# Nanobody design review: a DUF6171 family protein from Bacillaceae

Target, the DUF6171 family protein: MTCRTCQQKKSFTVEEAAALVADQLALEPVLAEEETVSARLAICSACPSLTADHTCAHCGCFVVFRASLPDKRCPYPDGDRWQRL

Starting nanobody, numbered sequentially rather than by an antibody scheme: EVQLVESGGGLVQPGGSLRLSCAASGGTSSDGDMGWFRQAPGKEREFVAAITMRTGGPAYADSVKGRFTISADNSKNTAYLQMNSLKPEDTAVYYCAKENLGLFSDWGQGTLVTVSS

Computed backbone of the complex, before any changes:
Amino acid sequence: MTCRTCQQKKSFTVEEAAALVADQLALEPVLAEEETVSARLAICSACPSLTADHTCAHCGCFVVFRASLPDKRCPYPDGDRWQRL
Amino acid sequence: EVQLVESGGGLVQPGGSLRLSCAASGGTSSDGDMGWFRQAPGKEREFVAAITMRTGGPAYADSVKGRFTISADNSKNTAYLQMNSLKPEDTAVYYCAKENLGLFSDWGQGTLVTVSS
């Protein structure tokens, strides 16, 4: 078992997820425009695949992190939900 | 913990207007966006509009642009959705939501809007 957080099955608050994401985003050289991130996150906020940990059920990433990366797309199986932007 | 109370839903004829209100109480910050989402029967909840409470910068889904106007009264922690030129496809339960750190994570109970002859 290599995932320590998976072993505890910890539920993250929005504040905890944001703090973890902020540390990881600080390492990224390029971030998506603020308007793009906000639009993506509005879609994720209404998505049935958003977990209680604020991750996407399809990729396991915090949605705030993935939505901030300009080259990523929504991993929804029926099609990229962010394309409606 | 924030509490969100929607009001203003009802039955209206096509072409009519309604104004929804969402009052926020409790919670620790007024910096985030207030928004409206809607869910029609058998459909997924979808984004309608959002506004930044301090700056008043609105955003809209394409399907409502030009017909709906979101506004805010920061002194009352209240967001309003003015819905004009209503169509039968606007029929839905409308939910107010509060954004926290990038995500809309606080939700009201919803108010029903029915647009029908």

All structures and binding outcomes here are computed predictions, not measurements.

## 1. Ser105Val

The binder's Ser105, in CDR3, only grazes target Val14. With valine there, the design comes out ahead in the prediction and becomes the incumbent. Val105 lightly touches target Val14 and His54, while binder Asn100 gains packing on Val14 and a hydrogen bond to target Glu15. The benefit may be indirect, with the branched side chain steadying the loop.

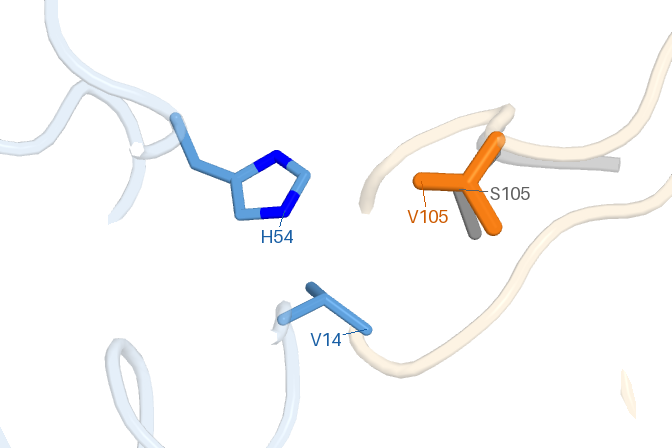
Ser105Val beside target Val14 and His54, with the old side chain gray, the new one orange and target residues blue. Each close-up shows one of several predicted models, with close polar atoms joined by dashes; the text follows the consensus of the predictions, so the two can differ.

## 2. Phe104Trp

Phe104 in CDR3 rests on target Ala42 and Ser45, and its backbone hydrogen-bonds to Ser45. The tryptophan variant comes out far behind in the prediction. It has no reliable pose, so the cause is uncertain, but the larger ring may not fit against this helix.

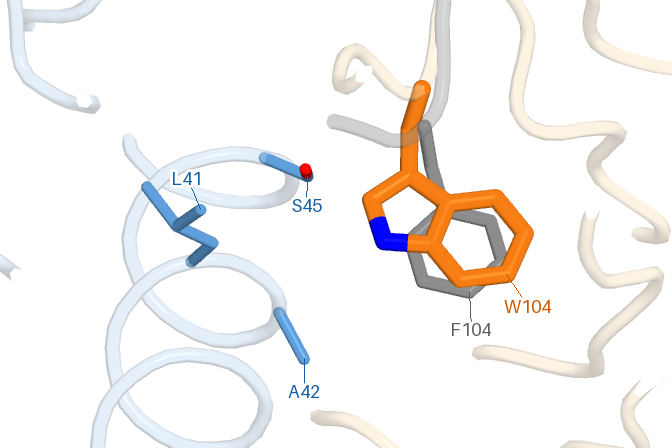
Phe104Trp laid onto the earlier pose, near target Leu41, Ala42 and Ser45.

## 3. Thr52Val/Phe104Tyr

Thr52 in CDR2 has no steady contact, and Phe104 still lies on target Ala42 and Ser45. Together the replacements come out ahead in the prediction, and both are kept.

The pose shifts. Val52 packs against target Glu34 and Glu35, while Tyr104 retains the old ring's contacts, adds Leu41 and hydrogen-bonds to Ser38. Binder Asp33 also bonds to Ser38, though Asn100 loses its recent contacts. Tyrosine's hydroxyl plausibly suits this partly polar helix face, but neither replacement can be credited alone.

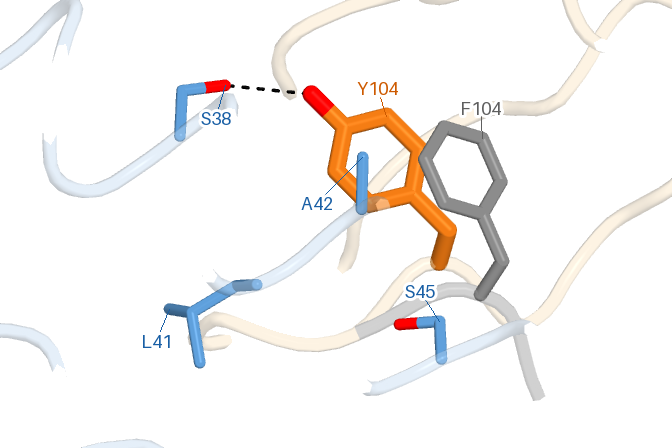
Phe104Tyr with target Ser38, Leu41, Ala42 and Ser45.

## 4. Asp33Ser

Asp33 in CDR1 hydrogen-bonds to target Ser38. Shortening it to serine leaves the design behind the incumbent in the prediction. Ser33 bonds to the same residue, so the contacts do not explain the loss.

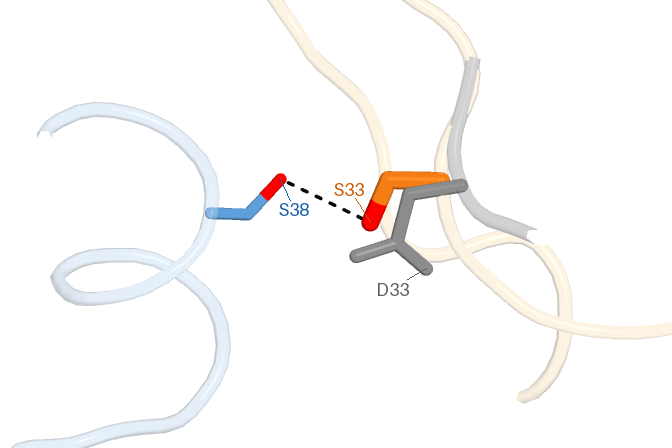
Asp33Ser next to target Ser38.

## 5. Asp33Phe/Ala59Val/Leu101Arg

Binder Asp33 bonds to target Ser38, Ala59 in CDR2 touches Glu35, and Leu101 in CDR3 packs on Val14, Glu15 and Ala18. In the prediction this combination comes out ahead, making it the new incumbent.

Phe33 covers target Ser38, Leu41 and Ala42, Val59 sits on Ala39, and Arg101 forms a salt bridge with Glu15. Binder Thr55 gains a hydrogen bond to target Glu35, while framework Phe47 leaves Ala39 and Ile43. Broader nonpolar packing and a complementary charge probably help, though this step cannot separate them.

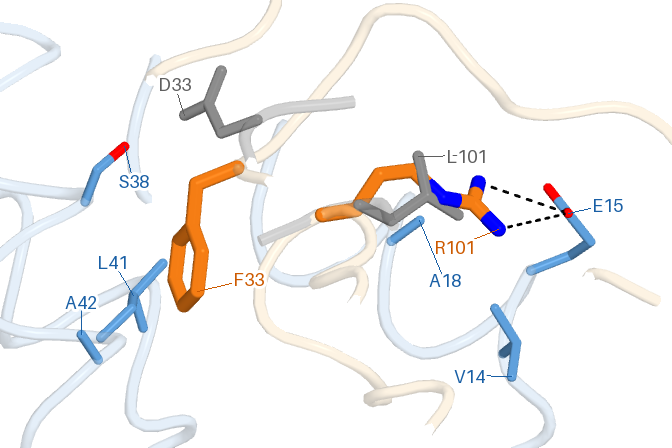
Leu101Arg and Asp33Phe with target Val14, Glu15, Ala18, Ser38, Leu41 and Ala42.

## 6. Gly102Thr/Leu103Ile

In the incumbent's CDR3, Gly102 brushes target Leu41, His54, Val63 and Val64, while Leu103 packs on Ala17, Ala18 and Phe62. The pair comes out far behind in the prediction. Thr102 now meets target Val14, Ile103 moves to Ser45, and binder Phe33 loses Leu41. Adjacent side chains that branch close to the backbone may force the loop out of shape.

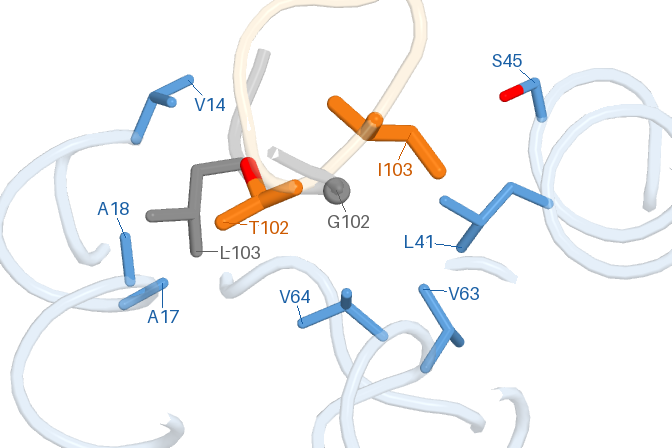
Gly102Thr/Leu103Ile, with the old binder laid onto the new pose, near target Val14, Ala17, Ala18 and Ser45.

## 7. Arg54Tyr/Leu103Met

Binder Arg54, in CDR2, packs against target Glu34 and forms a salt bridge with it, while Leu103 lies on Ala17, Ala18 and Phe62. The prediction puts this variant far behind, with no dependable pose. Tyrosine cannot supply the charge and methionine is more flexible than leucine, so either could be responsible.

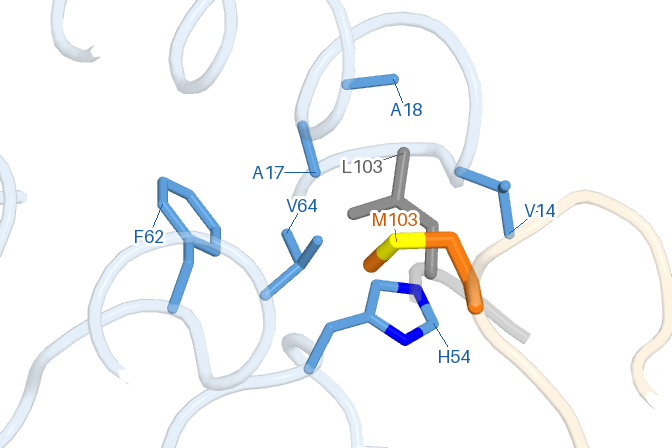
Leu103Met near target Ala17, Ala18 and Phe62.

## 8. Phe33Met/Glu99Asp

Binder Phe33 covers target Ser38, Leu41 and Ala42, and Glu99 in CDR3 just reaches Leu41. This step comes out behind in the prediction. In a shifted pose, Met33 touches only Ser38 and Asp99 has no steady partner. Binder Asn100 regains target Val14 and Glu15, but Val52 leaves Glu34 and Glu35, and Arg54 loses its salt bridge. Reduced coverage of that helix is a likely cost, which either replacement might cause.

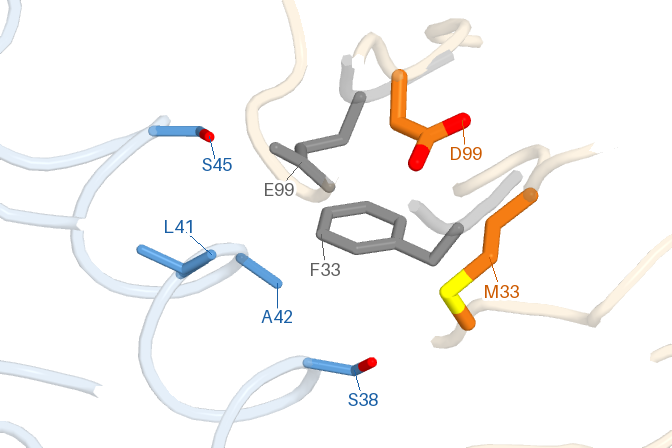
Phe33Met/Glu99Asp with target Ser38, Leu41, Ala42 and Ser45.

## 9. Leu103Ile

Binder Leu103, which rests on target Ala17, Ala18 and Phe62, is now replaced alone. Isoleucine comes out far behind in the prediction. It keeps both alanines and adds target Val14 and His54, including a backbone hydrogen bond to His54, but loses Phe62. Leucine's shape, with its reach to that ring, seems to matter more than the added contacts.

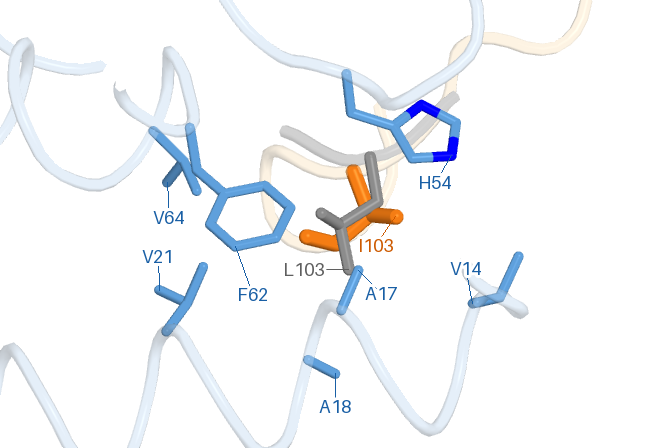
Leu103Ile among target Val14, Ala17, Ala18, His54 and Phe62.

## 10. Thr55Ser/Gly102Tyr

Thr55 in CDR2 packs on target Glu35 and hydrogen-bonds to it, while Gly102 skims Leu41, His54, Val63 and Val64. The result falls far behind the incumbent in the prediction, and no trustworthy pose emerges. Serine keeps the hydroxyl but drops a methyl group, and tyrosine adds bulk where there may be little room. Their effects remain unresolved.

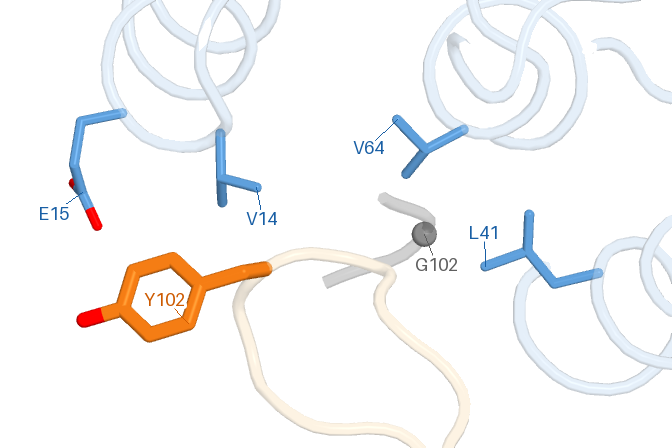
Gly102Tyr laid onto the earlier pose, near target Val14, Glu15, Leu41 and Val64.

## 11. Gly57Phe/Arg101Tyr

Gly57 in CDR2 is in faint contact with target Glu35, and Arg101 pairs with Glu15. With both made aromatic, the design comes out far behind in the prediction. Phe57 packs on Glu35, but Tyr101 only grazes target Val14 and Val64, and binder Leu103 loses Phe62. The missing salt bridge is a plausible cause, though Phe57 may contribute.

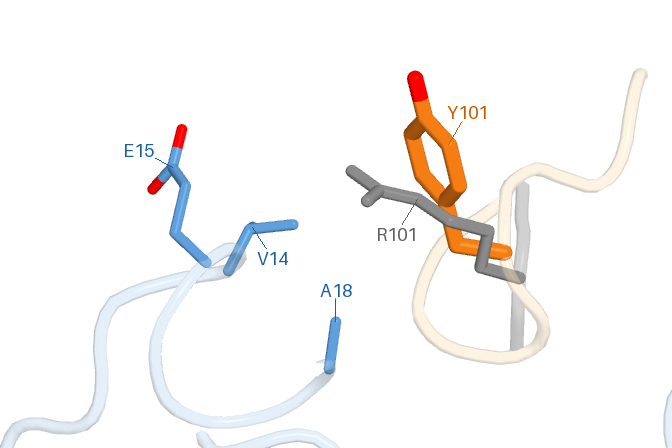
Arg101Tyr beside target Val14, Glu15 and Ala18.

## 12. Gly102Thr

Binder Gly102, lying lightly against target Leu41, His54, Val63 and Val64, changes by itself here. In the prediction, threonine lands far behind. The pose shifts, Thr102 merely brushes target Val14, and binder Phe33, Phe37 and Phe47 lose Leu41, Ser45 and Ala42 respectively. Glycine's small size or backbone freedom probably lets the loop seat properly. Each half of step 6 thus carries a large predicted cost alone.

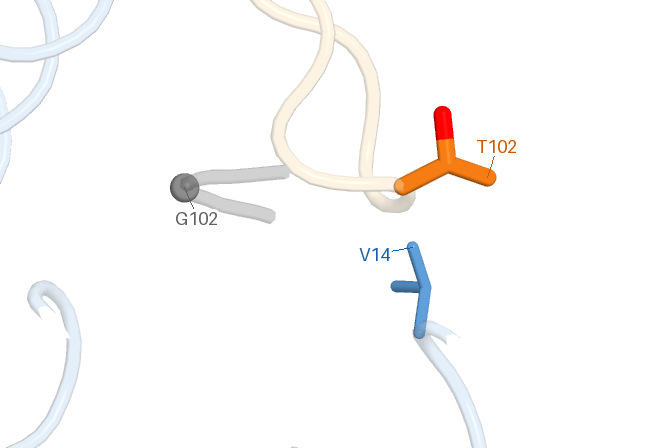
Gly102Thr near target Val14, with the old binder laid onto the new pose.

## 13. Val59Ala

Binder Val59 packs on target Ala39, and this step restores the original alanine. The reversal comes out far behind in the prediction and gives no reliable pose. Earlier incumbents tolerated alanine, so valine's extra bulk appears important specifically in the arrangement reached at step 5.

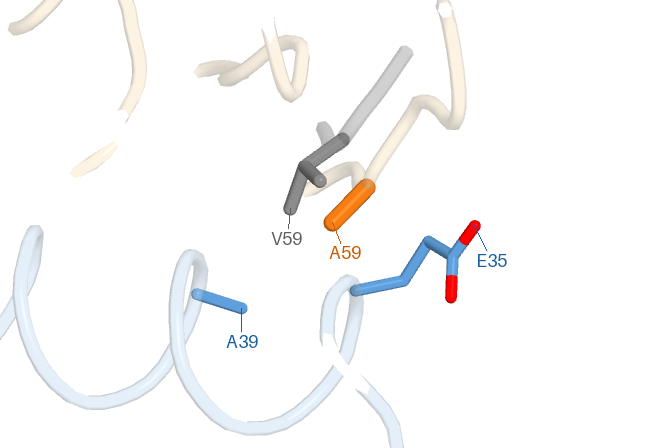
Val59Ala with target Glu35 and Ala39.

## 14. Val52Ile/Tyr104Phe

Binder Val52 lies against target Glu34 and Glu35, while Tyr104, in the current incumbent, packs on Val14. These conservative replacements come out far behind in the prediction. Ile52 keeps only Glu34, Phe104 has no steady contact, and binder Thr55 loses its bond to Glu35. The added bulk or the missing hydroxyl could each disturb the fit.

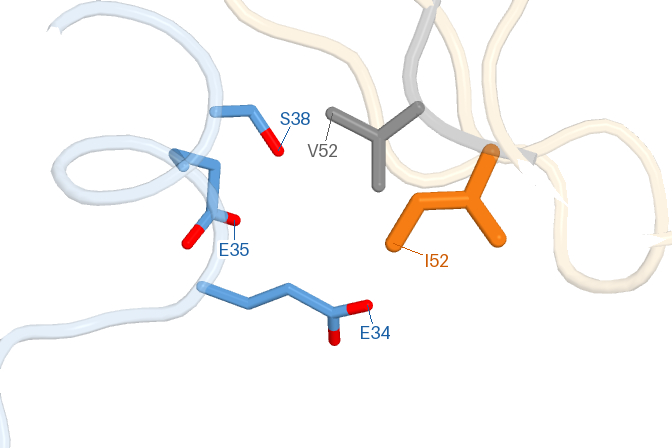
Val52Ile beside target Glu34, Glu35 and Ser38.

## 15. Arg101Thr

Binder Arg101 holds the salt bridge to target Glu15. Threonine in its place leaves the design far behind in the prediction. Thr101 finds no steady partner, and binder Leu103 again slips off target Phe62. Together with step 11, this suggests that arginine's reach and charge anchor CDR3 in this pose.

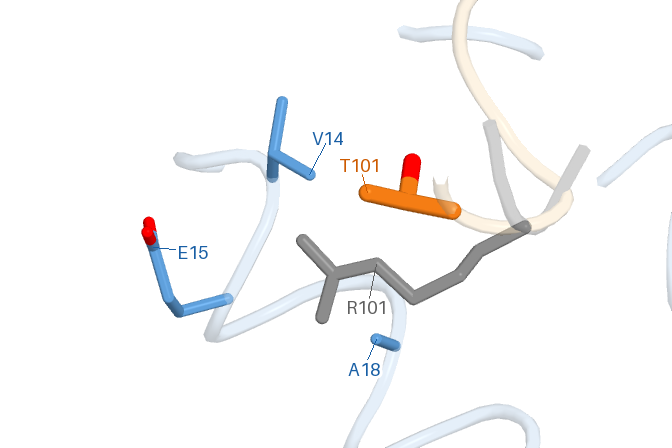
Arg101Thr near target Val14, Glu15 and Ala18.

## 16. Glu99Trp

Binder Glu99 makes only marginal contact with target Leu41. The prediction places tryptophan far behind, without a convincing pose. The ring may crowd the interface, or glutamate may support the loop's shape in a way its target contacts do not reveal.

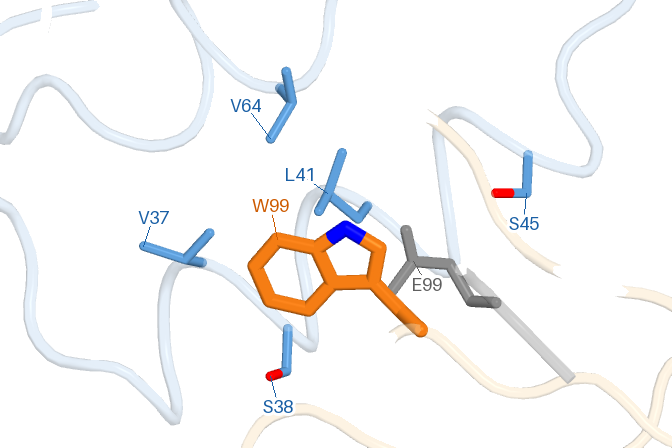
Glu99Trp near target Val37, Ser38, Leu41, Ser45 and Val64.

## 17. Gly102Arg

Arginine replaces binder Gly102, with its light touch on target Leu41, His54, Val63 and Val64. It comes out far behind in the prediction. Arg102 hydrogen-bonds to target Ser38, but binder Leu103 loses Ala18 and Phe62, and Phe37 loses Ser45. As with threonine, adding a side chain here seems to displace more useful packing.

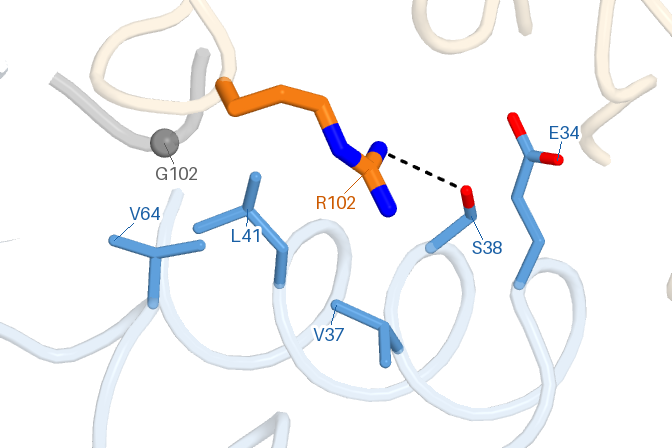
Gly102Arg with target Glu34, Val37, Ser38, Leu41 and Val64.

## What the predictions favor for this target

The best design is the incumbent from step 5, carrying Asp33Phe/Thr52Val/Ala59Val/Leu101Arg/Phe104Tyr/Ser105Val. It comes out far ahead of the start in the prediction, with moderate confidence in its modelled interface.

Final sequence: EVQLVESGGGLVQPGGSLRLSCAASGGTSSDGFMGWFRQAPGKEREFVAAIVMRTGGPVYADSVKGRFTISADNSKNTAYLQMNSLKPEDTAVYYCAKENRGLYVDWGQGTLVTVSS

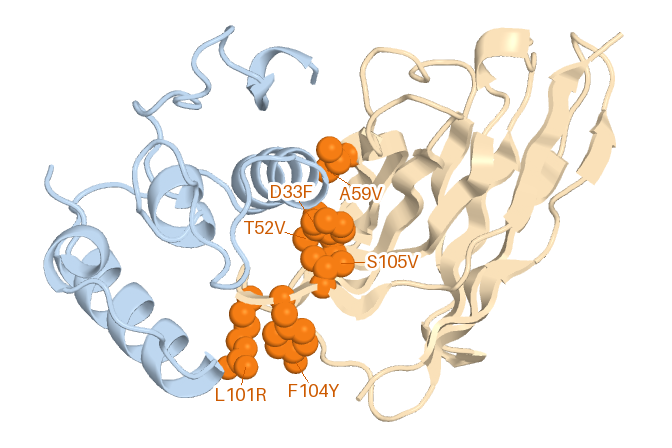
The final complex, with the target pale blue, the binder pale orange and side chains that differ from the start as orange spheres.

The predictions favor nonpolar cover along the target helix from Ser38 to Ala46, supplied by binder Phe33, Val59 and framework Phe37 and Phe47. They also favor complementary partners for the target's charges: Arg101 for Glu15, Arg54 for Glu34, the Thr55 hydroxyl for Glu35 and framework Glu44 for Arg81, with Val52 packed against Glu34 and Glu35. In CDR3 they favor glycine at 102, leucine at 103 against target Ala17, Ala18 and Phe62, and Tyr104 on target Val14. Single replacements support binder positions 59, 101, 102 and 103 most directly, while Glu44, Phe37 and Phe47 are untested.

On the same evidence, avoid a side chain at binder position 102, isoleucine at 103, tryptophan at 99 or 104, shrinking Val59 and removing the charge at 101. New contacts offer little predicted benefit when they displace this packing.